Exercises in Antibody Design Against a TusA Family Protein

The target is a bacterial sulfurtransferase of the TusA family: MKPKADHYLDLRGIIPPISLLKVTQMFREMKPNEILEILGRDPDTRTDMFKILPDFAYDLIVMEEMEQDASYRVQVKKRTDIRNK

The starting antibody Fv, numbered sequentially along each chain, is: VH: QVQLVQSGSELKKPGASVRISCKASGYSITDHPMNWVRQAPGQGLEWMGWIYSDAGEPTYAQAFTGRFVFSLDTSVNTAYLQINSLEAGDTAVYYCARRDKGLGRALAYWGQGTLVTVSS VL: QSALTQPPSASGSPGQSVTISCTGTSSEILSFFFLSWYQQHPGSAPKLIIYELSKRPSGVPDRFSGSKSGNTASLTVSGLQAEDEADYYCSSLAVNNRYVFGGGTKLTVL

This is the structural model for those sequences.
Amino acid sequence: MKPKADHYLDLRGIIPPISLLKVTQMFREMKPNEILEILGRDPDTRTDMFKILPDFAYDLIVMEEMEQDASYRVQVKKRTDIRNK
Amino acid sequence: QVQLVQSGSELKKPGASVRISCKASGYSITDHPMNWVRQAPGQGLEWMGWIYSDAGEPTYAQAFTGRFVFSLDTSVNTAYLQINSLEAGDTAVYYCARRDKGLGRALAYWGQGTLVTVSS
Amino acid sequence: QSALTQPPSASGSPGQSVTISCTGTSSEILSFFFLSWYQQHPGSAPKLIIYELSKRPSGVPDRFSGSKSGNTASLTVSGLQAEDEADYYCSSLAVNNRYVFGGGTKLTVL
Repeated sequence: MKPKADHYLDLRGIIPPISLLKVTQMFREMKPNEILEILGRDPDTRTDMFKILPDFAYDLIVMEEMEQDASYRVQVKKRTDIRNK
Repeated sequence: QVQLVQSGSELKKPGASVRISCKASGYSITDHPMNWVRQAPGQGLEWMGWIYSDAGEPTYAQAFTGRFVFSLDTSVNTAYLQINSLEAGDTAVYYCARRDKGLGRALAYWGQGTLVTVSS
Repeated sequence: QSALTQPPSASGSPGQSVTISCTGTSSEILSFFFLSWYQQHPGSAPKLIIYELSKRPSGVPDRFSGSKSGNTASLTVSGLQAEDEADYYCSSLAVNNRYVFGGGTKLTVL
């Protein structure tokens, strides 16, 4: 069983700049230990979201591809041990 | 150009301590986590954990909670691995390594390694 | 044992192709999306040769390639040369930003 997420973003059909903005805005607003689930289809957006999120600020807990339509499902958990500076 | 230069080899007796340095150039160690990797003689690579800046606690792999201490000195852009109460089983080469965000999560930059030999 | 399993050895003759496998459990690694391969010659630090399953860093010859089938990733070395004789490690992410390395494969060029 996969963990339930606290927040959900469906990025399928959304252009990459808007997709990345939505990811960064949601991540900034999340509380520590909260999980964001992202459903997307564009592989470049998937790559870019891992570049724009601080790599010390989250744990990646789910990454899967769906066989039916090549969409992907990503879960990131916001870490508790990163101090704000 | 990113470089990681480690301190020289060490010969120690059981019970002593050792501190290995990893001096970074080409970037600030406050910008990227530093990973440590152990390789015992004739054995494979073993991830020990990582440390990120002086703002947070290090992350240690379970086998390395206790006698192994990561630290940073940002004034000299250097990461440290200290091993306390050395045992013969600590004989290994120790590497520092860092990600490049453009290369996924892979460890793109490696120090040359520091051999620690623990013998009576 | 490691969550990533490699055969302890592999061999081939110059000019041929060799494939090294890396098999993982779904419970310990997140995805082969983050799978990397490292080459290590005796006395040297590991060198990254494949990242994100199949991508090569600048400077790595295209005779090194990566792929997967199911829970098994493969490194293929084609046009085998003497300098390819080395140890090869796969690696991937586990949960909580942790890394896992495979046990390593010693590649011998006959």

All structures and binding outcomes here are computer predictions, not measurements.

1. Problem: Light F33, in CDR-L1, rests against target R46, F50 and M63. Light N97, in CDR-L3, hydrogen-bonds to target D59 and the backbone of Y58. What happens when light F33D and N97K are made together? Solution: Predicted affinity decreases, and the starting design is kept. The mutant cannot be placed reliably on the target. Losing an aromatic ring or a short hydrogen-bonding amide could each be costly, but the two effects cannot be separated.

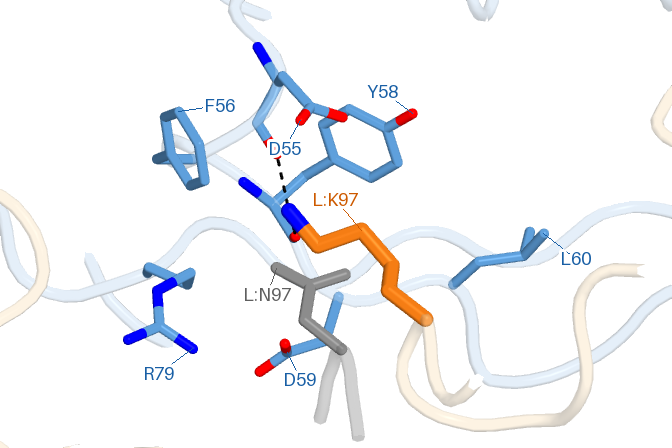
Light N97K near target Y58, D59 and L60, with the old side chain gray, the new one orange and target residues blue. Only one of the repeated predictions is pictured each time, with dashes for its possible hydrogen bonds; the description keeps to bonds found in a majority of the models.

2. Problem: Heavy G102, in CDR-H3, has no lasting contact with the target. What does heavy G102E do? Solution: The substitution is predicted to boost binding and is carried forward. E102 lies against target K51 and forms a salt bridge with it, so charge pairing is the likely benefit. Elsewhere, heavy T30 and D31 engage target K85, while heavy W50 leaves target R79.

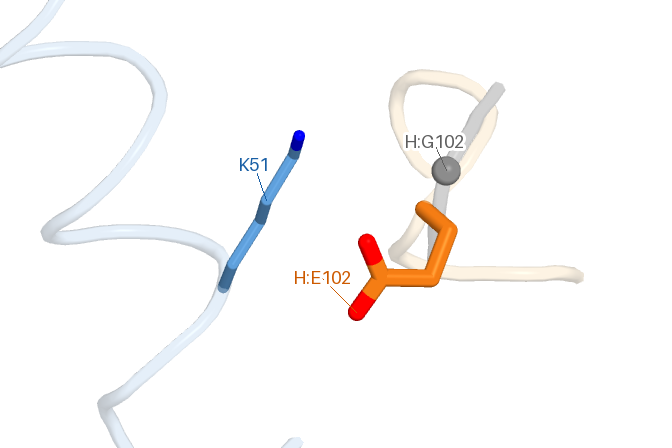
Heavy G102E beside target K51.

3. Problem: Heavy D31, in CDR-H1, now forms a salt bridge with target K85. How does the longer acid of heavy D31E fare? Solution: Predicted affinity is essentially unchanged, and D31 stays. The salt bridge disappears, as does the hydrogen bond from the heavy T30 backbone to K85. That residue ends the target chain and may be too mobile for these contacts to contribute much.

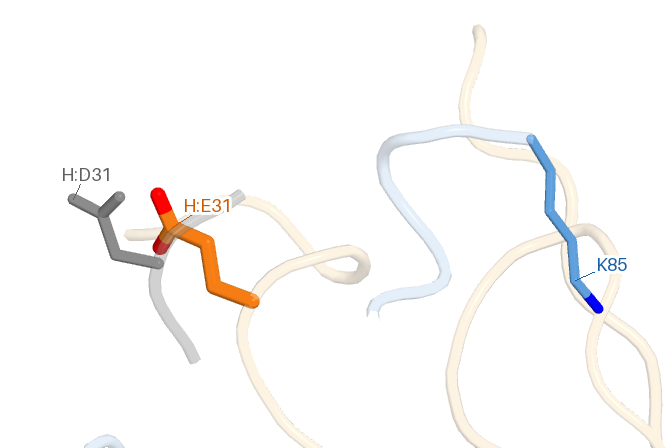
Heavy D31E with target K85.

4. Problem: Heavy S53, in CDR-H2, makes no consistent target contact. Heavy R105, in CDR-H3, forms a salt bridge with target D55 and hydrogen-bonds to Y58 and the F50 backbone. What follows from heavy S53A with R105H? Solution: Predicted affinity rises, and both substitutions join the best design so far. A53 still has no regular partner, H105 keeps only the bond to the F50 backbone, and heavy W50 returns to target R79. The arginine's other bonds appear dispensable, but the contacts do not clearly explain the gain, and neither substitution can be credited alone.

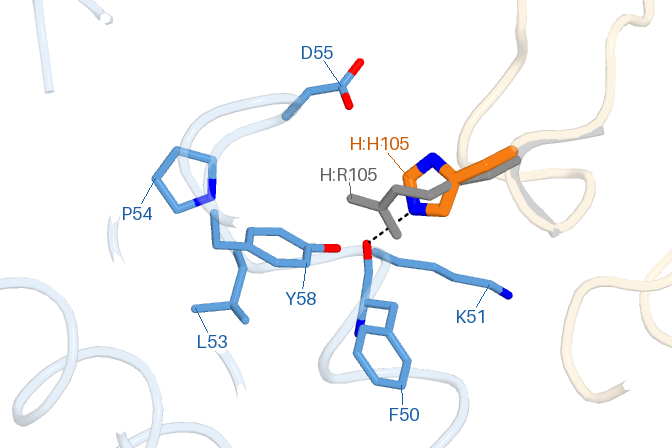
Heavy R105H among target F50, D55 and Y58.

5. Problem: Heavy A55, in CDR-H2, only grazes target D81 and I82. What is the effect of adding a hydroxyl with heavy A55S? Solution: The predicted effect is neutral, so A55 remains. S55 hydrogen-bonds to target R79, but heavy Y52 loses target I82, and heavy H105 trades its bond to the target F50 backbone for nonpolar contact with that residue. The new hydrogen bond may do little more than replace one to water.

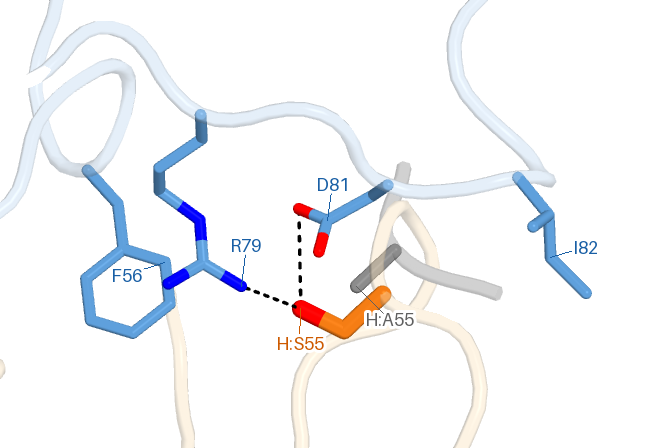
Heavy A55S near target R79, D81 and I82.

6. Problem: The next residue in CDR-H2, heavy G56, brushes target D81. How does the complex respond to heavy G56N? Solution: Predicted affinity holds level, and the glycine is retained. N56 only skims target D81 and R83, and heavy H105 loses its bond to the target F50 backbone. There seems to be room for the amide, but no firm partner for it.

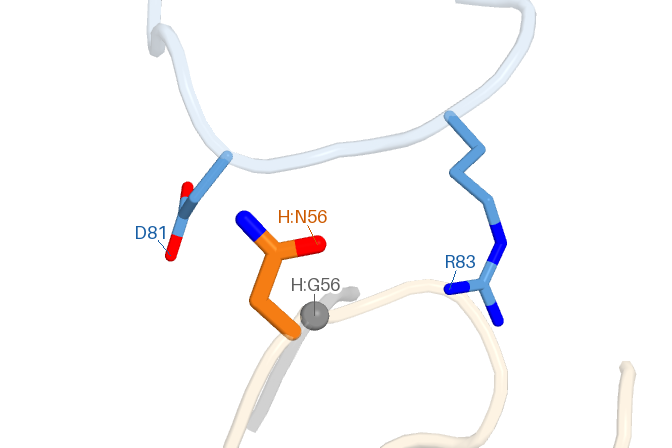
Heavy G56N with target D81 and R83.

7. Problem: Heavy D54, also in CDR-H2, shares a backbone-to-backbone hydrogen bond with target R83. What comes of replacing acid with hydrocarbon in heavy D54L? Solution: Little changes in predicted binding, and D54 is kept. L54 preserves the bond and leans against target K85. A main-chain bond needs no particular side chain, which probably explains the tolerance.

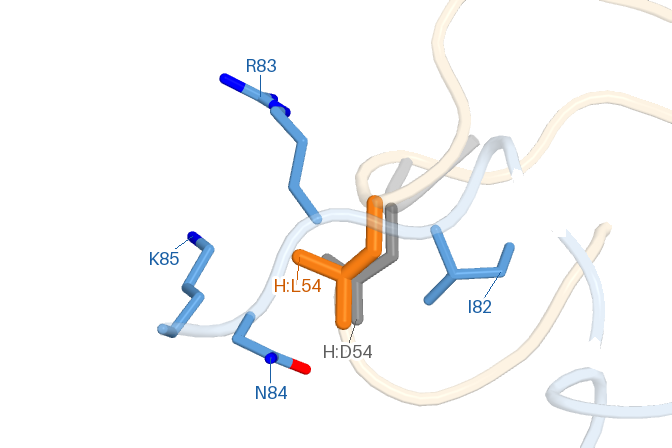
Heavy D54L alongside target R83 and K85.

8. Problem: Light F34, in CDR-L1, sits against target F50 and L60. What does the smaller side chain of light F34V do? Solution: It is predicted to destabilize the complex, so F34 stays. V34 touches target M63 instead, the neighboring light F33 loses target F50, and several heavy-chain contacts rearrange. Valine is probably too short to span the hydrophobic surface between the target's helix and strand.

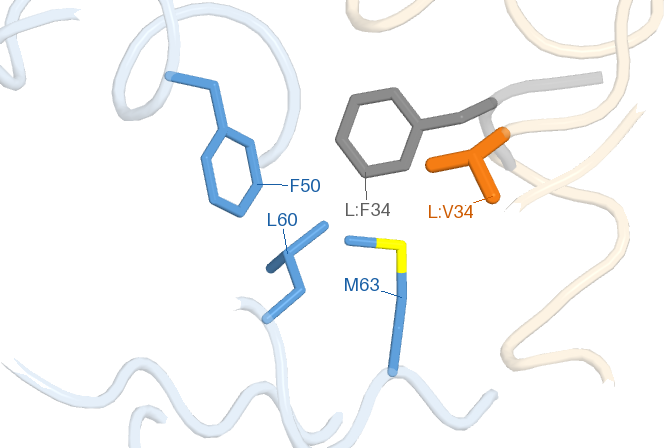
Light F34V with target F50, L60 and M63.

9. Problem: Heavy A55 still has only a glancing contact with target D81 and I82. How does a long polar side chain fare in heavy A55Q? Solution: Predicted affinity stays about the same, and the substitution is not adopted. Q55 hydrogen-bonds to target R79 and heavy D54 settles against target R83, while heavy W50 and Y52 lose target R79 and I82, respectively. As with serine, the new bond seems to be an even trade.

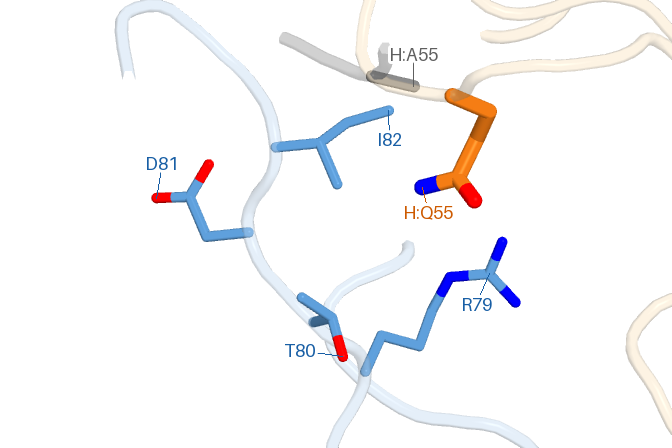
Heavy A55Q near target R79, D81 and I82.

10. Problem: Light E52, in CDR-L2, makes only faint contact with target T47. What happens when light E52K reverses its charge? Solution: Predicted affinity falls sharply, and E52 is kept. No dependable bound structure emerges. The facing target helix carries R46 and K51, so repulsion of the added positive charge is a plausible cause, though the slight original contact cannot establish this.

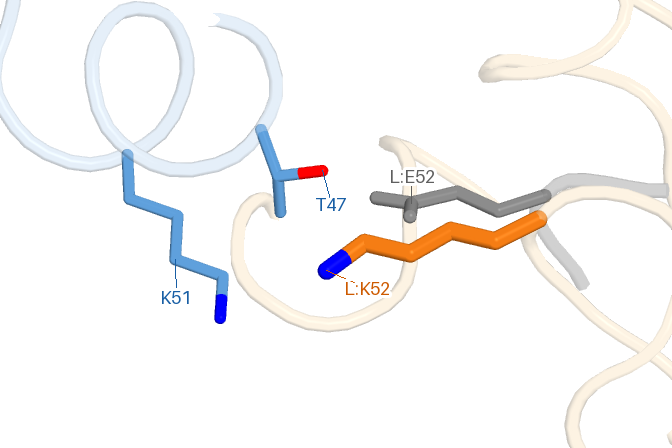
Light E52K with target T47 and K51, the mutant overlaid on the earlier design's pose.

11. Problem: Light N96, in CDR-L3, just reaches target D59 and R79. What does the aromatic ring of light N96Y bring? Solution: The predicted effect is positive, and the mutant becomes the best design so far. Y96 lies across target D59 and I61 and makes a main-chain hydrogen bond with L60. Light V95 also meets I61, while heavy W50 lets go of target R79. The ring likely covers exposed strand surface and helps hold the two backbones together.

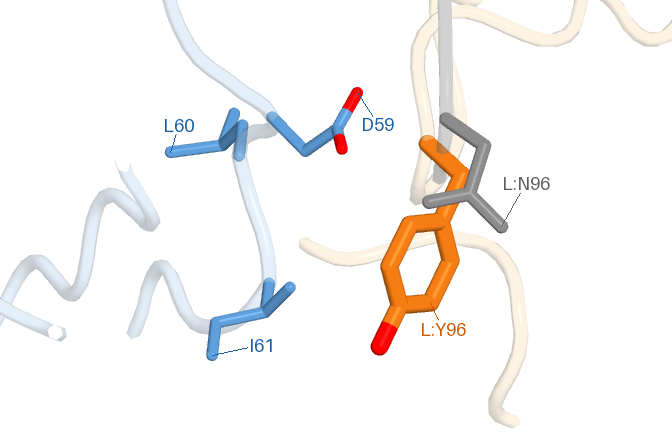
Light N96Y against target D59, L60 and I61.

12. Problem: Light F33 now contacts target R46, T47, F50 and M63. What is the result of enlarging its ring with light F33W? Solution: Predicted affinity hardly moves, so F33 remains. W33 gives up T47 but reaches target E65, Y72 and V74, hydrogen-bonding to E65. Meanwhile, light K68 loses its salt bridge to E65, light L30 leaves target V62, and heavy E102 no longer nestles against target K51. These losses may cancel the wider coverage.

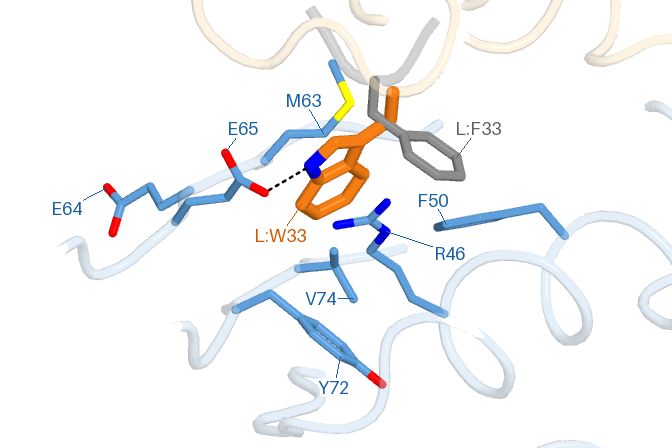
Light F33W among target R46, F50, M63, E65, Y72 and V74.

13. Problem: Heavy K101, in CDR-H3, lies along target K51 and D55 and hydrogen-bonds to the backbones of K51 and L53. Light Y96 covers target D59 and I61 and bonds to the L60 backbone. How do heavy K101H and light Y96S fare together? Solution: The pair is predicted to diminish binding greatly, and neither is kept. H101 stays against K51 and D55 without the backbone bonds, and S96 merely grazes D59. Histidine probably cannot match lysine's reach to the carbonyls at the helix end, and serine lacks the ring that helped in mutant 11. Each one's share of the loss is unknown.

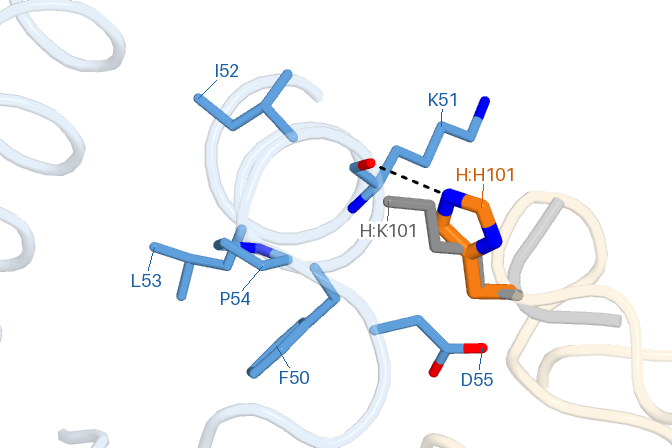
Heavy K101H near target K51, L53 and D55.

14. Problem: Heavy R99, in CDR-H3, forms a salt bridge with target D55 and touches F56. What happens when heavy R99F removes that charge? Solution: Predicted affinity increases, and F99 is carried forward. Its ring rests against both D55 and F56. Heavy H32 now hydrogen-bonds to D55, and heavy Y52 shifts from F56 to D55, although light V95 loses target I61. An aromatic neighbor probably suits F56, while the histidine meets the acid's need for a polar partner.

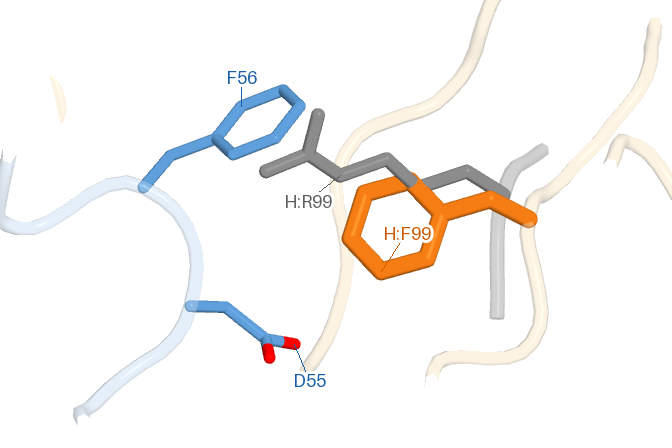
Heavy R99F with target D55 and F56.

15. Problem: Light E52 remains at the fringe of the interface, scarcely meeting target T47. What does the uncharged light E52L do? Solution: It is predicted to stabilize the complex and enters the best design so far. L52 has equally slight contact with T47, while light S31 gains contact with target M63 and E65. The local contacts do not explain the gain. With lysine disfavored and leucine preferred to glutamate, this spot may be better left uncharged.

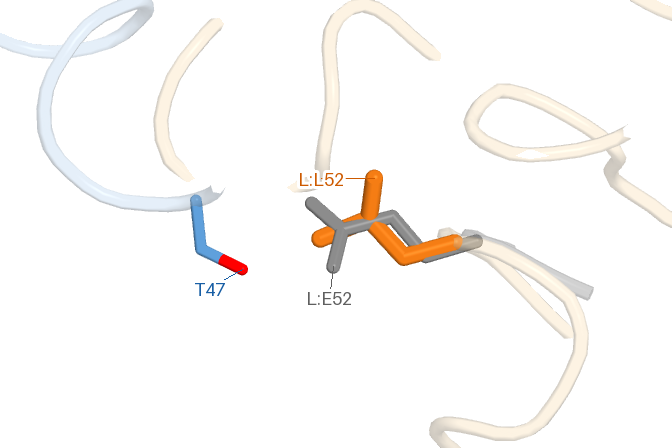
Light E52L beside target T47.

16. Problem: Light S31, in CDR-L1, fits against target M63 and E65 and hydrogen-bonds to the M63 backbone. What follows from the bulkier light S31Y? Solution: The predicted effect is strongly negative, and S31 stays. Y31 instead touches target L60 and bonds to its backbone. Light L30 loses target V62, and heavy Y52 loses target D55. The ring probably cannot fit where serine meets the strand, displacing the loop.

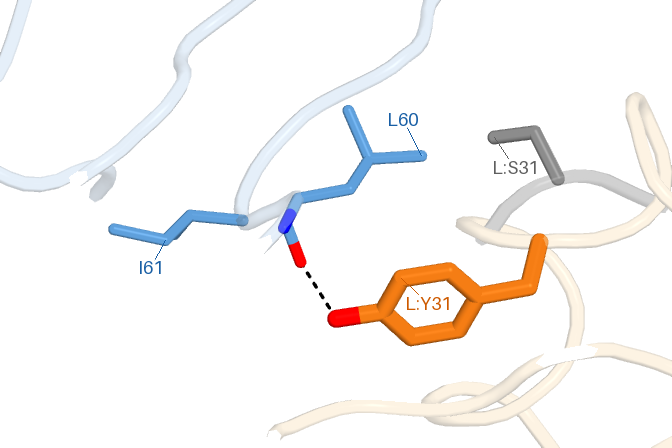
Light S31Y near target L60 and I61, with the previous binder overlaid on the new pose.

The best design overall is mutant 15, carrying heavy S53A, R99F, G102E and R105H with light E52L and N96Y. Its interface is modeled with confidence, and its predicted affinity is far above that of the starting design.

Its sequence is: VH: QVQLVQSGSELKKPGASVRISCKASGYSITDHPMNWVRQAPGQGLEWMGWIYADAGEPTYAQAFTGRFVFSLDTSVNTAYLQINSLEAGDTAVYYCARFDKELGHALAYWGQGTLVTVSS VL: QSALTQPPSASGSPGQSVTISCTGTSSEILSFFFLSWYQQHPGSAPKLIIYLLSKRPSGVPDRFSGSKSGNTASLTVSGLQAEDEADYYCSSLAVYNRYVFGGGTKLTVL

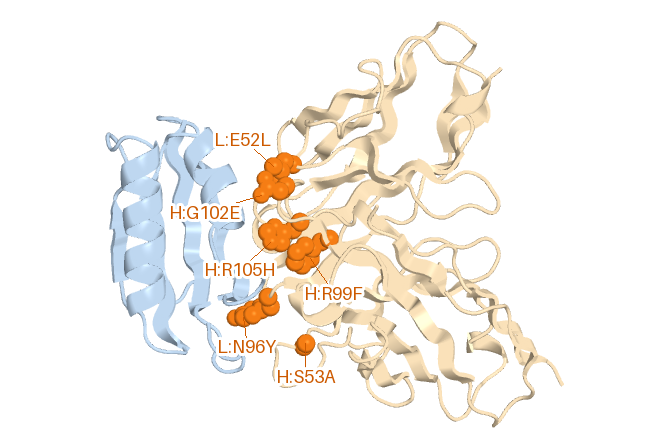
The final complex, with the target pale blue, the binder pale orange and the side chains that differ from the start shown as orange spheres.

Against this target, the predictions favor aromatic cover at three sites: light F33 and F34 over target F50, L60 and M63; light Y96 over target D59 and I61; and heavy F99 beside target F56. Along the target strand, they favor small polar side chains that bond to the backbone, as light S31 does, and probably light N97. Around target K51, they favor an acid at heavy 102 and probably a lysine at heavy 101, which reaches the backbone carbonyls and, in the final model, pairs with target D55.

The predictions argue against a small side chain at light 34, a bulky one at light 31, and charge, especially positive charge, at light 52. Changes at heavy 31 and 54 to 56, facing the target's tail, make little predicted difference even when they add a hydrogen bond.